Biochemist: What is the target, and where is the site?

Structural biologist: It is a bacterial GIY-YIG domain-containing protein, possibly a single domain of it. The site spans strands, helices and the C-terminal tail. All structures and outcomes here are computed, not measured in an assay.

Biochemist: The target sequence is: MKKFYFYILRCKDSTLYCGSTNNTKNRIKRHNAGHGSIYVRAHGGGEMVYFESYPTLAEAMRREVEVKKWTRQKKENLIKAFKL

The starting antibody Fv, numbered sequentially along each chain, is: VH: DVQLQESGPSLVKPSQTLSLTCSVTGDSVSRGFWSWIRKFPGNRLEYMGYVLFDGRTYYNPSLKSRISITRDTSKNQYYLDLNSVTTEDTATYYCANFQGVYWGQGTLVTVSA VL: DIVLTQSPATLSVTPGNSVSLSCRASQSVDNYLHWYQQKSHESPRLLIKYASTLLSGIPSRFRGRGRGTRFRLSINSVETEDFGMYFCQQVLDRPRTFGGGTKLEIK

What does glycine in place of light-chain Tyr32 do?

Structural biologist: It is predicted to impair binding. This CDR-L1 tyrosine rests against the target's Phe51. Glycine offers nothing to cover that ring, which may be why no reliable pose emerges.

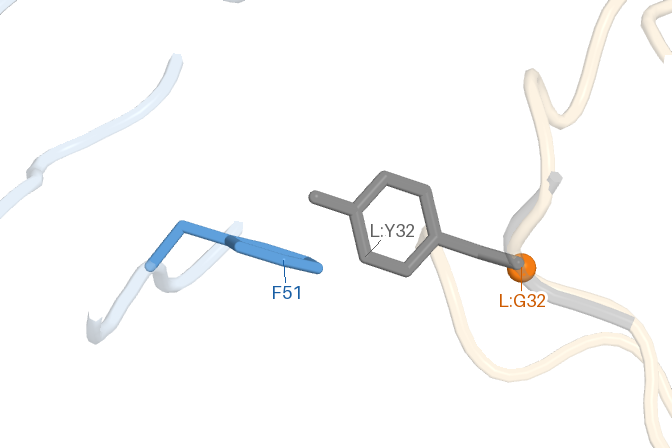
Light-chain glycine in place of Tyr32, overlaid on the earlier pose near target Phe51, with the old side chain gray, the new orange and target residues blue. Each close-up shows one of several predicted models, with close polar atoms joined by dashes; the description keeps to bonds found in a majority of the models.

Biochemist: And lysine in place of light-chain Gln27, with leucine in place of light-chain Arg94?

Structural biologist: The pair is expected to reduce affinity, and its placement is uncertain. Gln27, in CDR-L1, only grazes the target's Met1, while Arg94, in CDR-L3, makes backbone hydrogen bonding with target Ser53. Either substitution could be responsible.

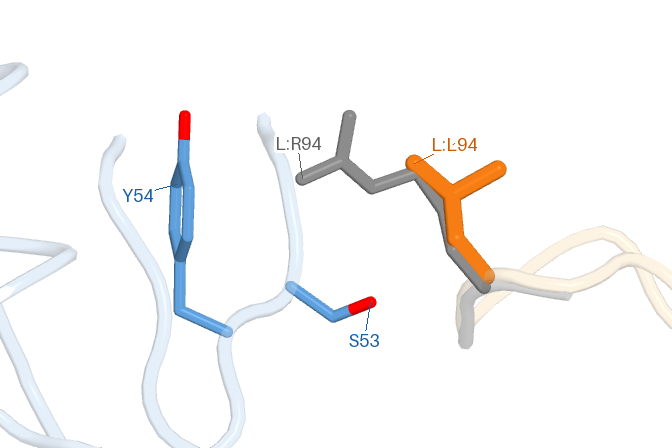
Light-chain leucine in place of Arg94, overlaid on the earlier pose near target Ser53 and Tyr54.

Biochemist: Isoleucine in place of light-chain Leu92?

Structural biologist: That is computed to be unfavorable, with no dependable pose. Leu92, in CDR-L3, nestles against the target's Tyr5 and Phe51. Isoleucine is equally hydrophobic but branches nearer the backbone, so shape probably matters.

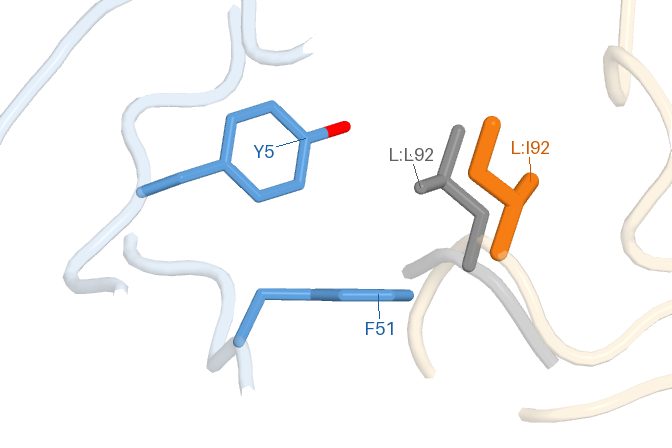
Light-chain isoleucine in place of Leu92, with target Tyr5 and Phe51.

Biochemist: What about aspartate in place of heavy-chain Gln99?

Structural biologist: It is predicted to impair binding, leaving the pose unsettled. This CDR-H3 glutamine hydrogen-bonds to the backbone of target Ala81 and Lys83 and lies against Leu84. Aspartate's side chain cannot donate hydrogen bonds, and its charge may clash with the nearby C-terminus.

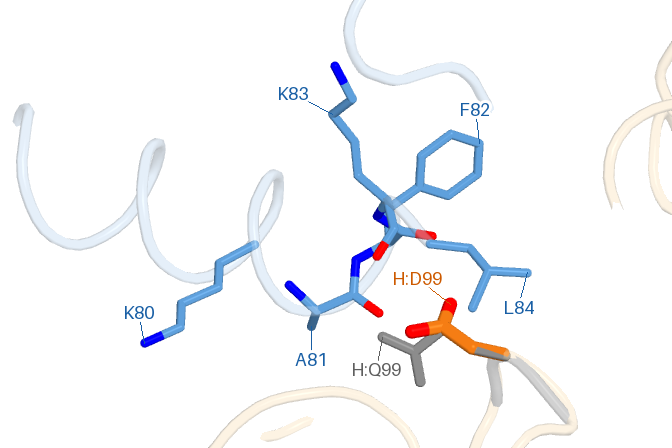
Heavy-chain aspartate in place of Gln99, overlaid on the earlier pose beside target Lys80 through Leu84.

Biochemist: Methionine in place of heavy-chain Asp27?

Structural biologist: It is expected to enhance affinity greatly, and this candidate becomes the working design. The CDR-H1 aspartate has no steady contact, whereas methionine reaches the target's Leu84, plausibly giving it hydrophobic cover. Heavy-chain Phe33 gains contact with target Phe82, heavy-chain Gln99 shifts its backbone bonding from Ala81 and Lys83 to Phe82, and light-chain Lys49 loses its bond to Leu84.

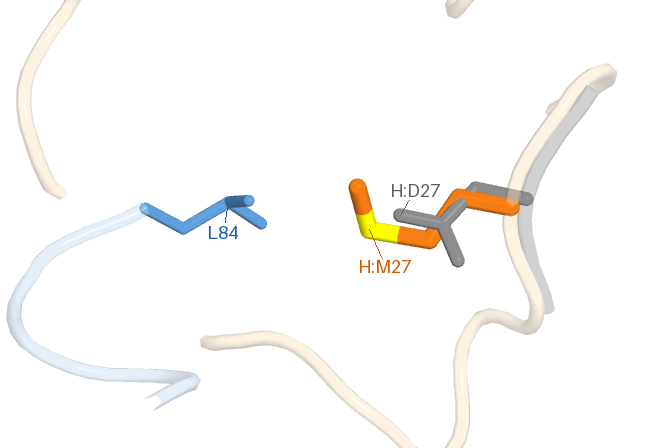
Heavy-chain methionine in place of Asp27, with target Leu84.

Biochemist: Serine in place of heavy-chain Gly32?

Structural biologist: Predicted binding is about the same, so glycine stays. Both residues, in CDR-H1, merely brush the target's Ala81 and Leu84.

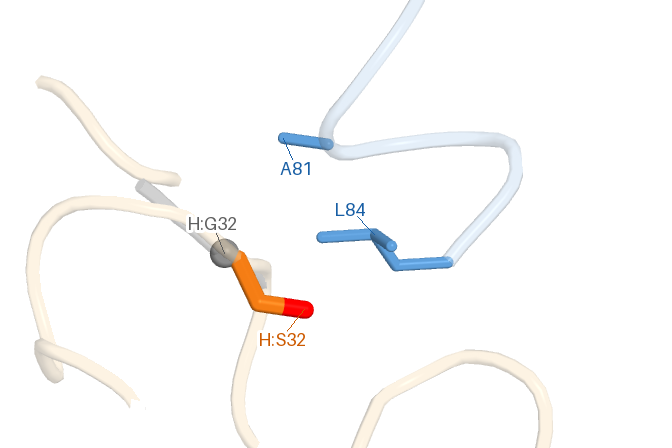
Heavy-chain serine in place of Gly32, with target Ala81 and Leu84.

Biochemist: How does phenylalanine in place of light-chain Tyr50 fare?

Structural biologist: It is computed to be strongly unfavorable, without a trustworthy pose. This CDR-L2 tyrosine now only skims the target's Phe82, so the contacts don't explain why losing its hydroxyl costs so much.

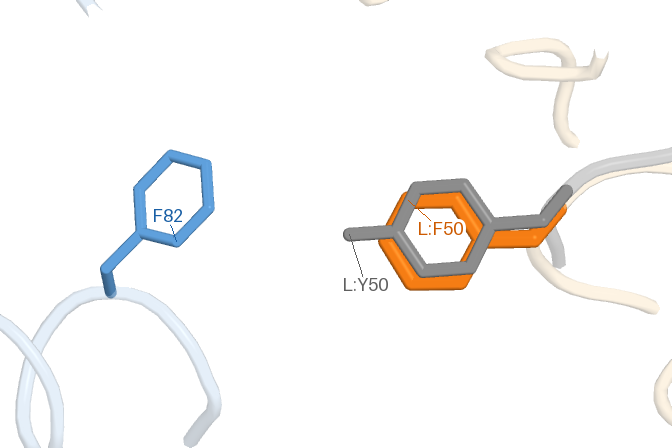
Light-chain phenylalanine in place of Tyr50, with target Phe82.

Biochemist: Proline in place of heavy-chain Val101, together with arginine in place of light-chain Tyr32?

Structural biologist: They are predicted to impair binding severely, and the complex cannot be placed reliably. Val101, in CDR-H3, has slight contact with target Leu84, and Tyr32 covers target Phe51. Proline might distort the loop, or arginine might suit Phe51 poorly; the effects are inseparable.

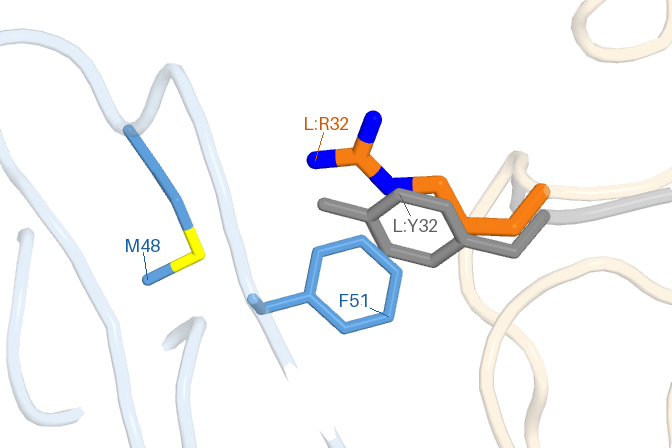
Light-chain arginine in place of Tyr32, overlaid on the earlier pose near target Met48 and Phe51.

Biochemist: Glutamate in place of light-chain Leu92, plus asparagine in place of light-chain Arg94?

Structural biologist: This candidate is expected to reduce affinity sharply, and no clear pose emerges. Glutamate puts charge where leucine meets the target's Tyr5 and Phe51. Arg94 here hydrogen-bonds through its backbone to target Lys3 and Ser53 and leans on Tyr54, which asparagine may be too short to reach. Neither substitution is isolated.

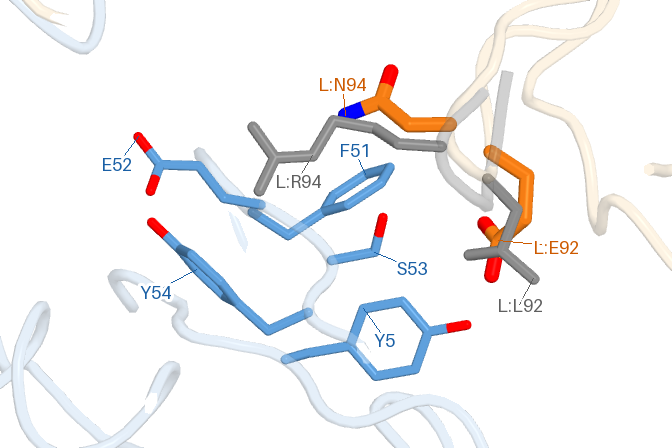
Light-chain glutamate in place of Leu92 and asparagine in place of Arg94, with target Tyr5 and Phe51 through Tyr54.

Biochemist: Asparagine in place of heavy-chain Gln99, with isoleucine in place of light-chain Val91?

Structural biologist: Together they are predicted to improve binding, and both enter the working design. Asparagine keeps the backbone bond to target Phe82 and the contact with Leu84, and adds a bond to Leu84's backbone. Unlike aspartate, it remains a neutral donor. Isoleucine, in CDR-L3, only grazes target Phe51, as valine does. Heavy-chain Arg56 also gains a hydrogen bond to target Tyr54. The credit belongs to the pair.

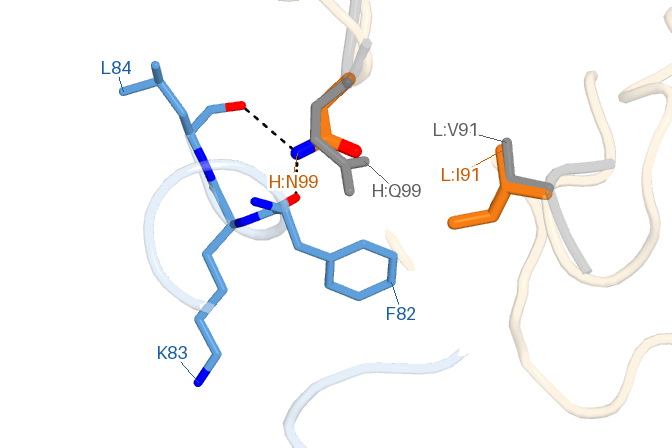
Heavy-chain asparagine in place of Gln99 and light-chain isoleucine in place of Val91, with target Phe82, Lys83 and Leu84.

Biochemist: Leucine in place of heavy-chain Asn97?

Structural biologist: That is computed to be unfavorable. The CDR-H3 asparagine lightly touches target Leu84, while leucine makes no steady contact, and heavy-chain Asn99 loses its bond to Phe82's backbone. Asn97 may help position the loop.

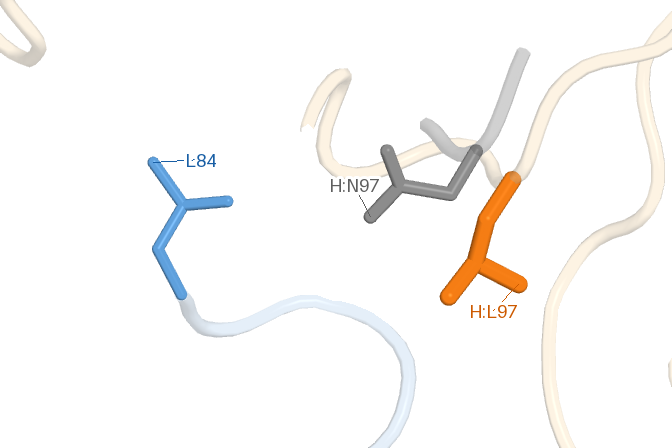
Heavy-chain leucine in place of Asn97, with target Leu84.

Biochemist: Tyrosine in place of heavy-chain Phe33?

Structural biologist: It is expected to reduce affinity. Either CDR-H1 ring sits against the target's Tyr50, Leu78, Ala81 and Phe82. Tyrosine adds a hydrogen bond to that Tyr50, and light-chain Arg94 gains contact with target Tyr54. Perhaps burying a hydroxyl in this hydrophobic patch costs more than those gains repay.

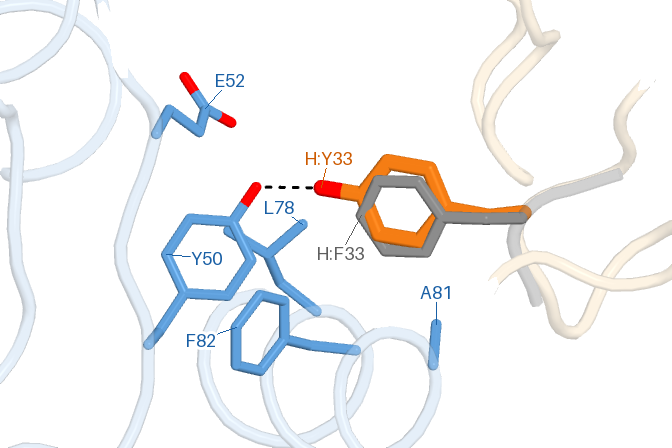
Heavy-chain tyrosine in place of Phe33, with target Tyr50, Glu52, Leu78, Ala81 and Phe82.

Biochemist: And tyrosine in place of heavy-chain Arg56?

Structural biologist: Expected affinity hardly changes, so arginine stays. Both CDR-H2 residues hydrogen-bond to target Tyr54 and lie against Arg63. Tyrosine gives up the salt bridge with Glu66 but removes the like charge beside Arg63. Heavy-chain Asp54 gains a salt bridge with target Lys74, and light-chain Arg94 meets Tyr54. These changes may cancel.

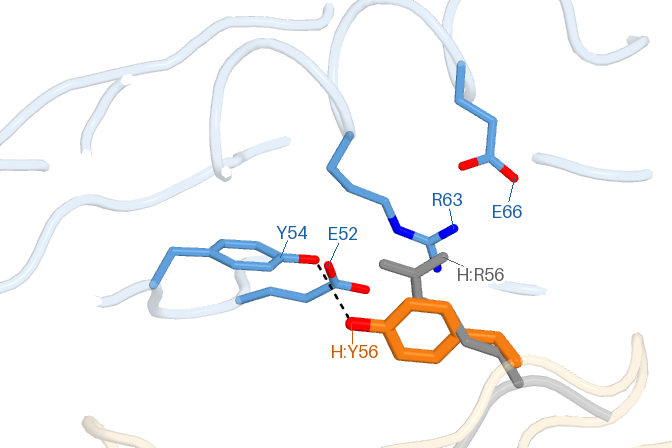
Heavy-chain tyrosine in place of Arg56, with target Glu52, Tyr54, Arg63 and Glu66.

Biochemist: Leucine in place of heavy-chain Phe98?

Structural biologist: It is predicted to improve binding and joins the working design. Both CDR-H3 residues press against the target's Phe82, and the smaller leucine may fit more comfortably. The Asp54–Lys74 salt bridge appears here too, though it brought no net gain in the previous candidate.

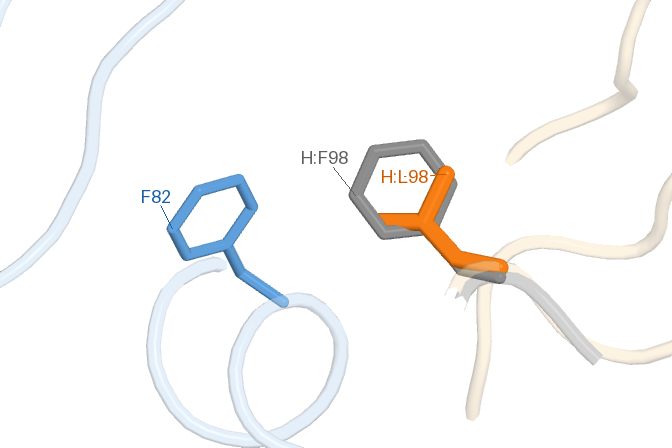
Heavy-chain leucine in place of Phe98, with target Phe82.

Biochemist: Threonine in place of light-chain Asn31?

Structural biologist: It is computed to be neutral, so asparagine stays. Neither residue makes steady contact with the target from this CDR-L1 position.

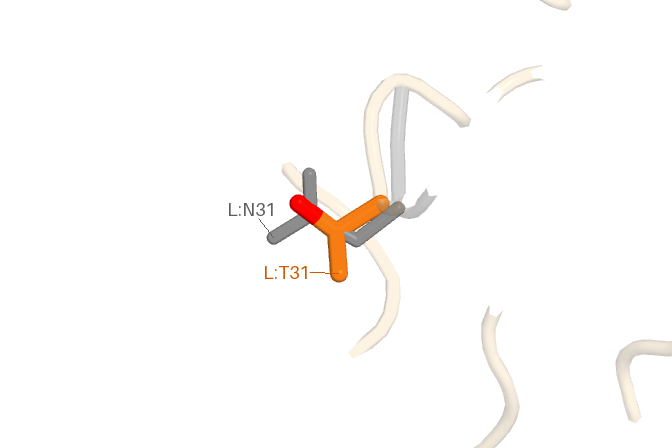
Light-chain threonine in place of Asn31, with no target residue close enough to draw.

Biochemist: Which design is best overall?

Structural biologist: The one carrying heavy-chain Met27, Leu98 and Asn99 and light-chain Ile91. It is predicted to bind far better than the start, with a confidently modelled interface. Its sequence is: VH: DVQLQESGPSLVKPSQTLSLTCSVTGMSVSRGFWSWIRKFPGNRLEYMGYVLFDGRTYYNPSLKSRISITRDTSKNQYYLDLNSVTTEDTATYYCANLNGVYWGQGTLVTVSA VL: DIVLTQSPATLSVTPGNSVSLSCRASQSVDNYLHWYQQKSHESPRLLIKYASTLLSGIPSRFRGRGRGTRFRLSINSVETEDFGMYFCQQILDRPRTFGGGTKLEIK

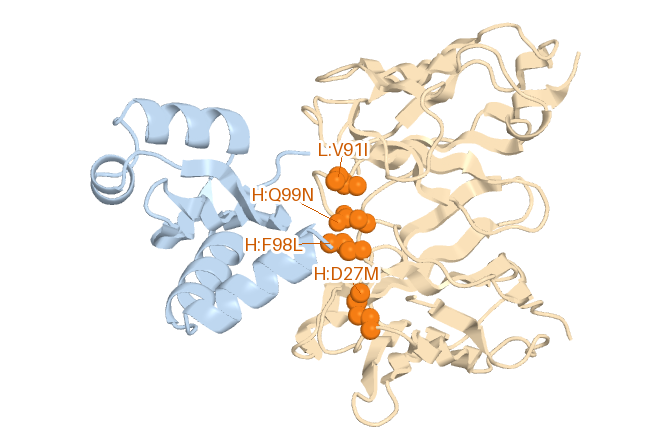
The final complex, with the target pale blue, the binder pale orange and side chains differing from the start as orange spheres.

Biochemist: So what does this target want?

Structural biologist: The predictions favor hydrophobic cover for its C-terminal helix and tail: heavy-chain Met27 on Leu84, Leu98 on Phe82, and Phe33 amid Tyr50, Leu78, Ala81 and Phe82. The tail's backbone suits neutral amides at heavy-chain positions 97 and 99.

On the target's strands, they favor light-chain Tyr32 and Leu92 against Phe51, with Leu92 also meeting Tyr5. Light-chain Arg94 is worth keeping beside Ser53, although it is never changed alone. Heavy-chain positions 32 and 56 and light-chain position 31 tolerate the alternatives tried.

The predictions disfavor aspartate at heavy-chain 99, leucine at heavy-chain 97 and an added hydroxyl at heavy-chain 33. In the light chain, they argue against stripping Tyr32's ring, swapping Leu92 for isoleucine or removing Tyr50's hydroxyl.